The starting design is a 63-residue minibinder with two helices and two strands, set against molybdopterin-guanine dinucleotide biosynthesis protein B from an unclassified Candidatus Altiarchaeales. Both strands pair with target strands through backbone hydrogen bonds, while the helices cover hydrophobic side chains nearby. The structures here are computed, and every binding outcome is judged from those predictions rather than measured.

Target sequence: MIIGVYGEKDSGKTTLVERLVRGLVKKDYRVGTIKHIHYDDFSVDTEGRDTWKHKNSGASIVVSSAPNETAFIFKCGLEFDAILENLDKFDLDIIIVEGYKKENIDKILVGEGKEEPNTIFKYKDNLDDILEYIESNVRKDHVVVRVNNKKIPLSKFPEDMVKNTILGLISSLKGAGGLEEVEVKISV

Starting binder: MSEEKASAVIDALAEIFREERIYPRIEVLEHDDDGFFDVIIRIRDLSDEVERRLLDAAERILS

Predicted structure:
């Protein structure tokens, strides 16, 4: 699921994104964020300090290593759709997009700005309503199957079969009580 | 950097992120309003060991 958050500068967009991320992560959703920044607003270090160590591989990737943050900067020129395709590689349940107000995605307006197409909420005192909407529309994948490092898409019935079979086998093992997460790797 | 190489580097990083349970922040930097973006992957509190793995994975593909 992809959802945008947009509004005027200093309208509280980043605060809403943080509240959404916190609320969803507490419920065990895998949440990613995308923030659109303009060139003039770019900072290598989000905390405003650079212990900059440049690795210039033909100016293709620049790496910033700060005490609390590492940044990989790809000079690649990707379109927004290609960015989203690459984010599927991170096995995320939901992606929250800050600042892409003109993209064809469902979005939340913060503040008094002009309402864009596909606006599904205006943020006010309705955080819980927004979270409930997100939870009812996001499908949390309970099972991820990879074959040769490629994700295999599963519909509900195959997903339930894989889940029940693996949990049935693992739950019979000594020390496998209180299962919250199970990972199985098979080398053939 | 070509889209194919960028995708391959992102694949290698994503595999390490999954193993280490890392959920990165993605930022994009727009080129001259032409609808093309550079990608910035930010990770908080990364250990030196995992950072080196990420760098080595990227270098292997870009070399």
């Amino acid at each position: 699921m992809i959802i945008g958050v947009y509004g005027e500068k200093d309208s509280g967009k980043t605060t809403l994104v943080e509240r959404l991320v916190r609320g969803l992560v507490k419920k065990d959703y895998r949440v990613g964020t995308i923030k659109h920044i303009h060139y003039d607003d770019f900072s290598v270090d989000t905390e405003g300090r650079d212990t900059w160590k440049h690795k210039n591989s033909g100016a293709s990737i620049v790496v910033s290593s700060a005490p609390n943050e590492t940044a990989f900067i790809f000079k690649c020129g990707l379109e927004f759709d290609a960015i989203l395709e690459n984010l599927d590689k991170f096995d995320l349940d939901i992606i929250i997009v800050e600042g892409y107000k003109k993209e064809n995605i469902d979005k939340i307006l913060v503040g008094e700005g002009k309402e864009e197409p596909n606006t599904i909420f205006k943020y006010k005192d309705n955080l819980d309503d927004i979270l409930e909407y997100i939870e009812s529309n996001v499908r949390k994948d309970h099972v991820v199957v990879r074959v040769n490092n490629k994700k295999i898409p599963l519909s509900k019935f195959p997903e339930d079969m894989v889940k029940n079979t693996i949990l049935g086998l693992i739950s019979s093992l000594k020390g496998a009580g209180g299962l919250e997460e199970v990972e199985v790797k098979i080398s053939v | 950097m070509s889209e194919e190489k960028a995708s391959a580097v992102i694949d290698a990083l994503a595999e390490i992120f999954r193993e280490e349970r890392i959920y990165p922040r993605i930022e994009v930097l727009e080129h001259d309003d032409d609808g093309f973006f550079d990608v910035i992957i930010r990770i908080r509190d990364l250990s030196d060991e995992v950072e080196r793995r990420l760098l080595d994975a990227a270098e292997r593909i870009l070399s």

The first variant combines L29Y and E30D on the first strand, and the modelled interaction gets stronger. Tyr29 keeps leucine's contacts with target Ile37 and Phe42, trading His38 and Tyr39 for Lys35. Glu30 hydrogen-bonded to target His36; the shorter Asp30 bonds to Tyr100 and pairs its backbone with Lys35 and Ile37. Either swap could be responsible, and both enter the baseline.

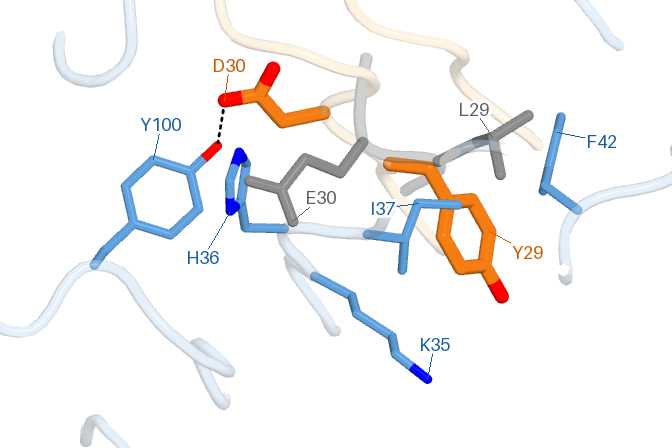
L29Y and E30D near target Lys35, His36, Ile37, Phe42 and Tyr100, with the old binder laid onto the new pose, old side chains gray, new ones orange and target residues blue. These views use one predicted model apiece and draw its polar contacts as dashes; the text goes by what most predictions agree on, which may be fewer bonds.

With P24F, in the loop before that strand, predicted affinity falls sharply. Pro24 only grazes target Phe90 and Leu92, whereas phenylalanine lies against both and reaches Leu87. The added contact does not pay, perhaps because proline's rigid backbone shapes the loop.

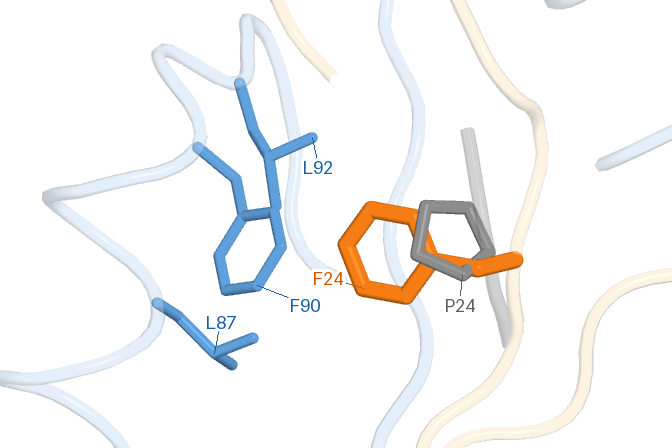
P24F beside target Leu87, Phe90 and Leu92, with the old binder laid onto the new pose.

D30N leaves predicted binding essentially unchanged. The amide keeps the backbone pairing and the hydrogen bond to target Tyr100, so the negative charge seems dispensable. Asp30 stays.

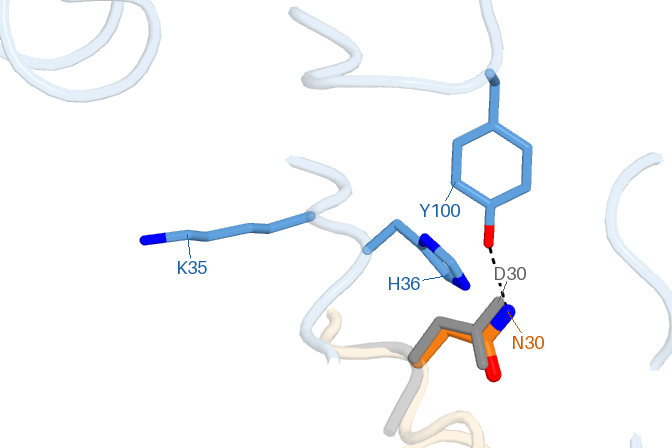
D30N with target Lys35, His36 and Tyr100.

The variant carrying I43L, on the second strand, is predicted to bind worse. Both side chains meet target Phe72 and both backbones bond to Thr70, so the local contacts offer no explanation. Isoleucine's beta branching may suit the strand better.

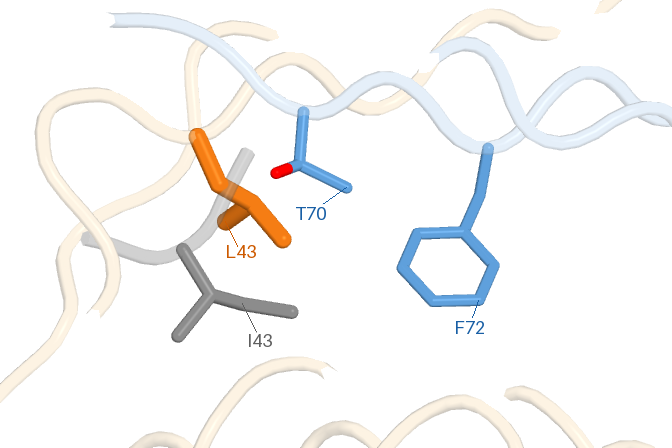
I43L with target Thr70 and Phe72.

D45E, in the following loop, makes no real difference to predicted affinity and is not kept. Either residue holds target Asn68 through the backbone alone, which a longer side chain leaves intact.

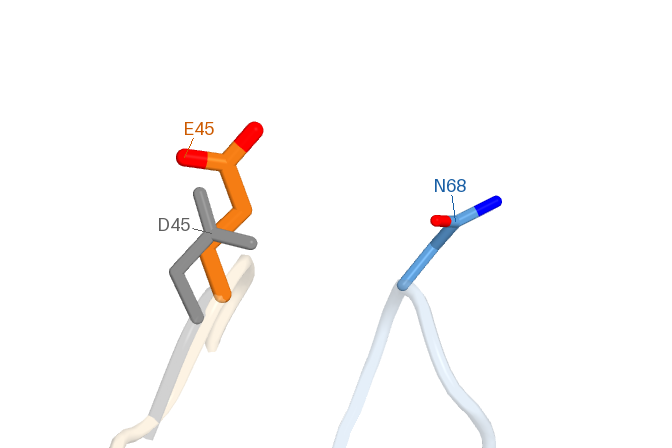
D45E beside target Asn68.

When D30Y, F37L and E51I come together, the modelled interaction weakens. Tyr30 gains target Phe80 but gives up the hydrogen bond to Tyr100. On the second strand, Leu37 keeps target Leu78 and Ile83, exchanging Glu79 for Cys76, while Ile51 in the second helix still touches Thr70. The lost bond is one possible cause.

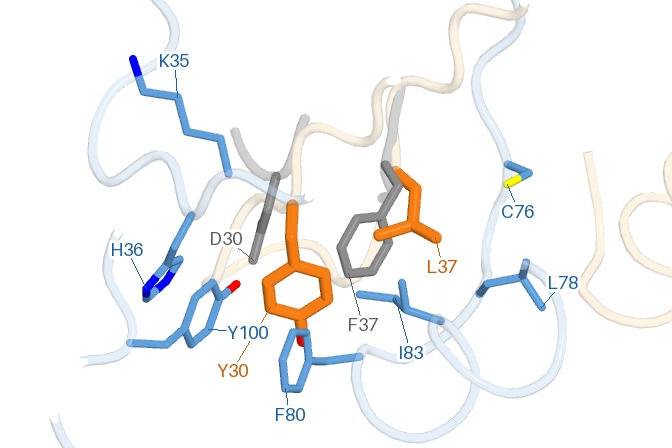
F37L and D30Y among target Lys35, His36, Cys76, Leu78, Phe80, Ile83 and Tyr100.

Predicted affinity also falls with D33E, I41L and E51R. Glu33, in the loop between the strands, only brushes target Tyr39. Leu41 adds target Phe72 and Phe74 to isoleucine's contact with Phe90, and Arg51 gains a hydrogen bond to Ser65. These gains do not explain the decline.

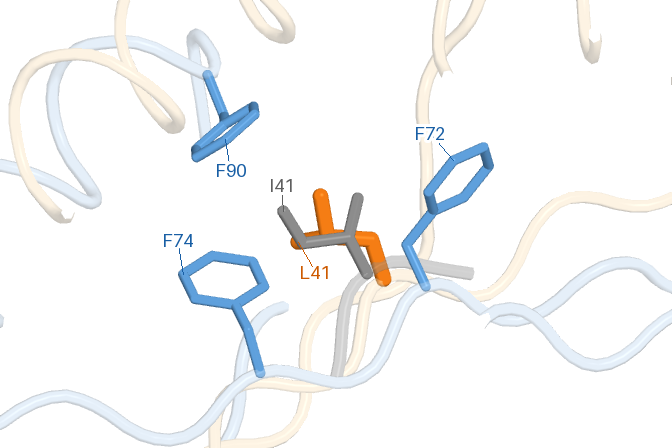
I41L with target Phe72, Phe74 and Phe90.

P24K is predicted to bind far worse. Lysine rests against target Phe90 more than proline does, but brings a charge to a hydrophobic patch. Since phenylalanine also fares badly, losing proline's backbone constraint is the likelier common cause.

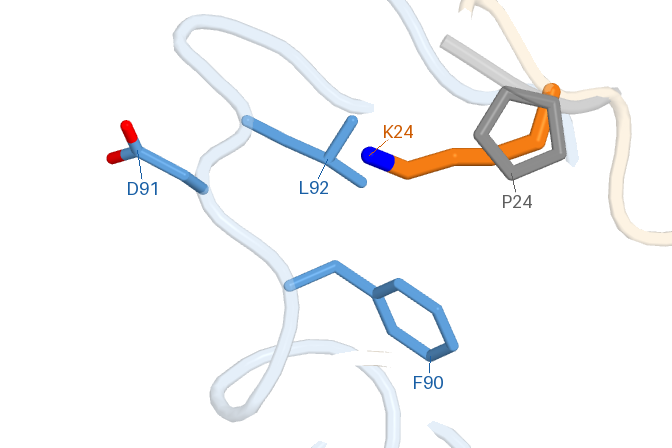
P24K near target Phe90, Asp91 and Leu92, with the old binder laid onto the new pose.

Pairing R18Q with V39L weakens the modelled interaction. Arg18, in the first helix, sits near the like charge of target Arg146 and bonds to Asn149; glutamine bonds to Asp91 and Arg146 instead. Leu39 keeps valine's backbone pairing and side-chain contact with target Phe74. Neither change looks harmful from its contacts.

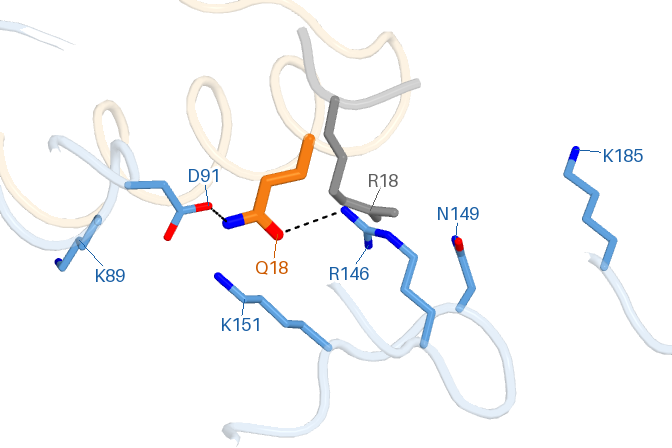
R18Q among target Lys89, Asp91, Arg146, Asn149, Lys151 and Lys185.

G35L with V39A brings a large fall in predicted affinity. Leu35, early in the second strand, hardly reaches target Gly77 and Leu78. Ala39 still pairs with the backbone of target Phe74 but loses the side-chain contact. Lost packing could be responsible, as could replacing a flexible glycine next to the turn.

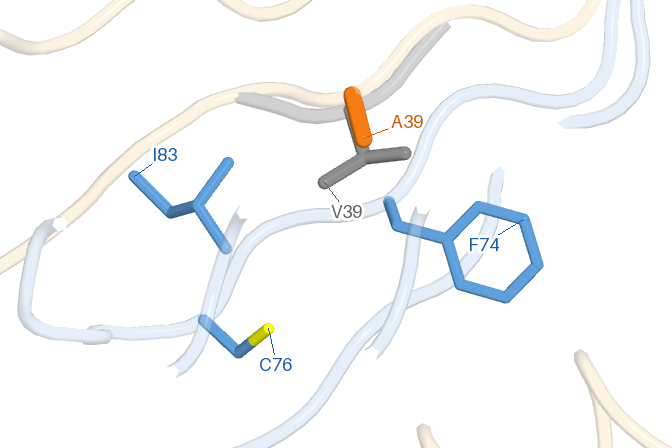
V39A with target Phe74, Cys76 and Ile83.

The combination of R18V and E27A is predicted to bind worse. Val18 has no steady partner, losing arginine's contacts with target Arg146 and Asn149. Position 27, on the first strand, only skims target Thr33 either way. That points tentatively to the swap at 18.

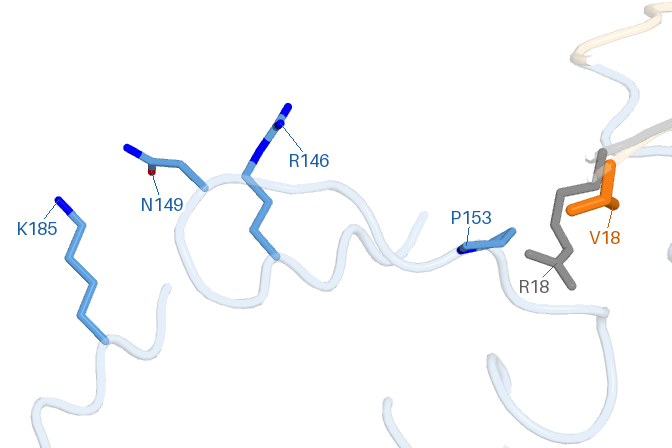
R18V near target Arg146, Asn149, Pro153 and Lys185.

With L13F, in the first helix, predicted affinity rises. Leu13 has no steady target contact in the baseline, whereas the larger ring reaches target Ile61 and Phe72, plausibly filling a hydrophobic gap. Phe13 joins the baseline.

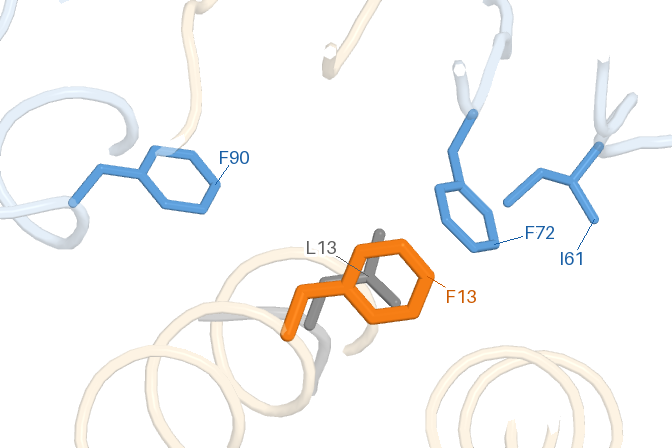
L13F with target Ile61, Phe72 and Phe90.

E3M and Y23D together leave the modelled interaction about level, and neither is kept. Met3, in the first helix, leans on target Leu78 just as glutamate does. In the loop, Asp23 stays against target Arg30 but loses tyrosine's hydrogen bond, forming no salt bridge in exchange.

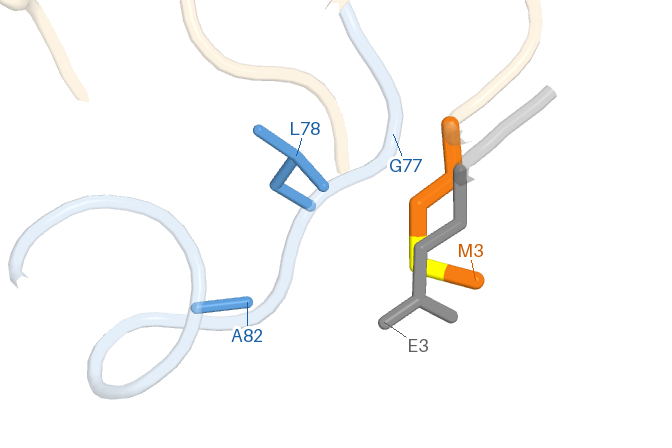
E3M near target Gly77, Leu78 and Ala82.

Predicted affinity holds steady with F17L, also in the first helix. Leucine largely loses phenylalanine's contact with target Phe90, though binder Pro24 now settles against that ring and may compensate. The baseline retains Phe17.

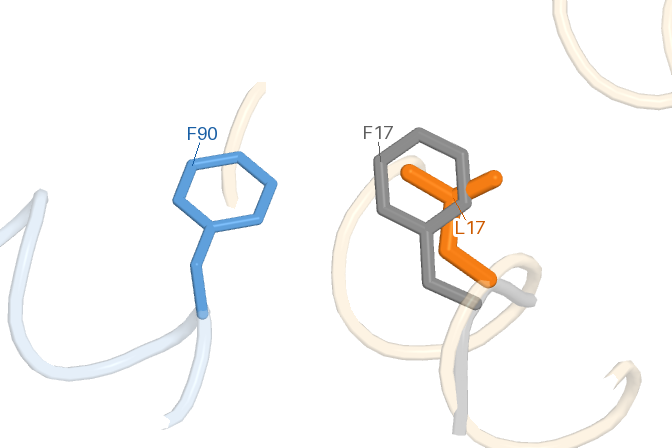
F17L beside target Phe90.

For R18E, V28F and D30Q, the modelled interaction gets weaker. Glu18 turns the repulsion with target Arg146 into a salt bridge but loses a bond to the Lys89 backbone. Phe28 meets the same target Ile34, Ile83 and Leu87 as valine, and Gln30 still bonds to Tyr100. The bulkier ring may crowd the first strand, though nothing isolates it.

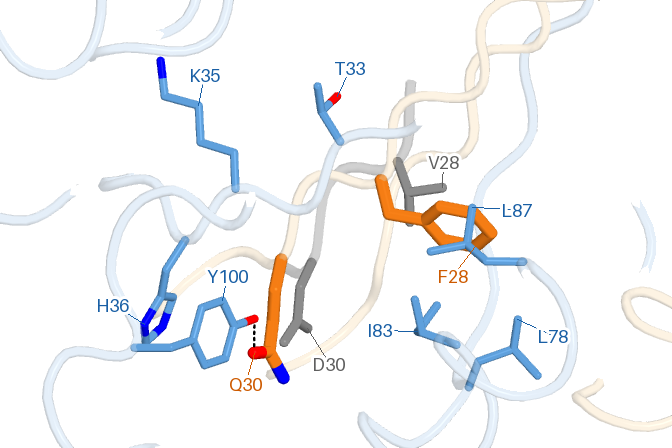
V28F and D30Q among target Thr33, Lys35, His36, Leu78, Ile83, Leu87 and Tyr100.

R21N, D45Q and L62Q are predicted to bind about as well as the baseline, which stands. Asn21 loses a loop salt bridge to target Glu181, and Gln45 keeps the backbone bond to Asn68. Ending the second helix, Gln62 trades contact with target Ile61 for a hydrogen bond to Ser60. These changes may be minor or may cancel.

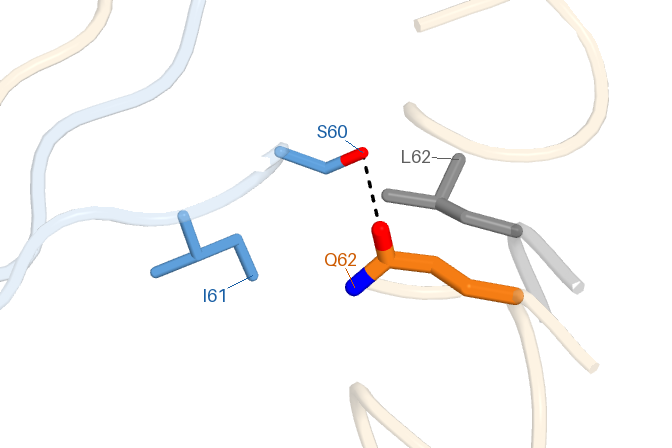
L62Q with target Ser60 and Ile61.

With E3K, D32P and F37A, predicted affinity rises. Lys3 still touches target Leu78, and Pro32 stays against His36 without aspartate's hydrogen bond, perhaps stiffening the loop. Ala37 keeps its backbone bond to target Cys76 but releases Leu78 and Ile83, which binder Ala6 and Asp30 respectively now contact. Removing the ring may allow a closer fit, but the credit cannot be divided. All three are kept.

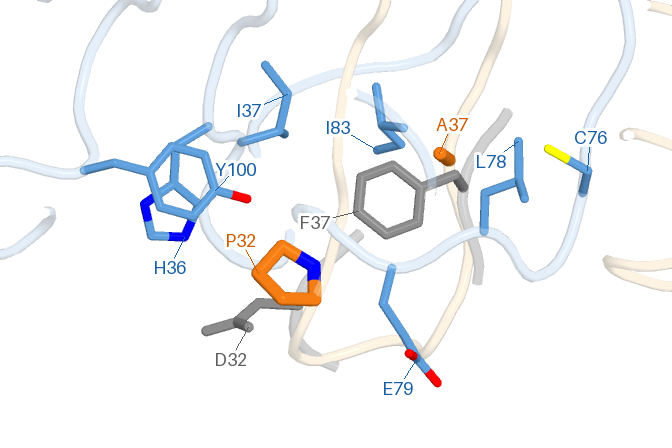
F37A and D32P among target His36, Ile37, Cys76, Leu78, Glu79, Ile83 and Tyr100.

The best design overall therefore carries E3K, L13F, L29Y, E30D, D32P and F37A. Its interface is confidently modelled, and it is predicted to bind far better than the start.

Final binder: MSKEKASAVIDAFAEIFREERIYPRIEVYDHPDDGFADVIIRIRDLSDEVERRLLDAAERILS

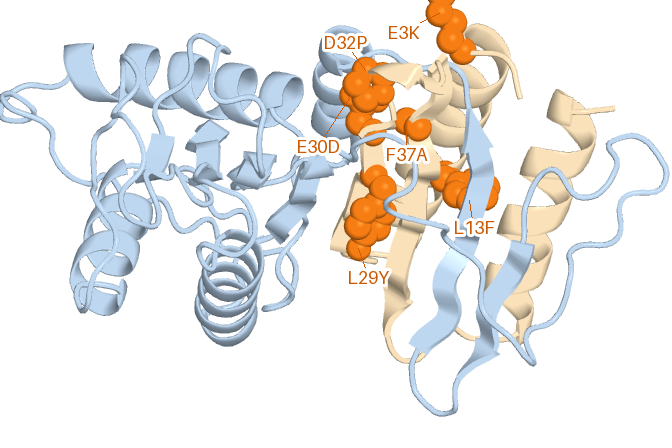
The whole final complex, with the target pale blue, the binder pale orange and side chains that differ from the start as orange spheres.

The predictions favor a binder whose strands pair with both target edges, Thr33 to Ile37 and Asn68 to Cys76, with hydrophobic side chains covering target Phe72, Phe74 and Phe90. On the binder, the clearest preferences are an aromatic ring at 13, proline at 24 and isoleucine over leucine at 43. Position 30 suits aspartate or asparagine bonding to target Tyr100. Tyr29, Lys3, Pro32 and Ala37 are supported only in combination, while positions 17 and 45 tolerate conservative swaps.

Above all, the predictions argue against replacing Pro24. They also suggest keeping binder Arg18, Val28, Gly35, Val39, Ile41 and Glu51, although each was changed only alongside other swaps. Extra bulk or extra contacts alone do not reliably raise predicted affinity; the one swap that does so by itself places a ring where a smaller side chain falls short of a hydrophobic target surface.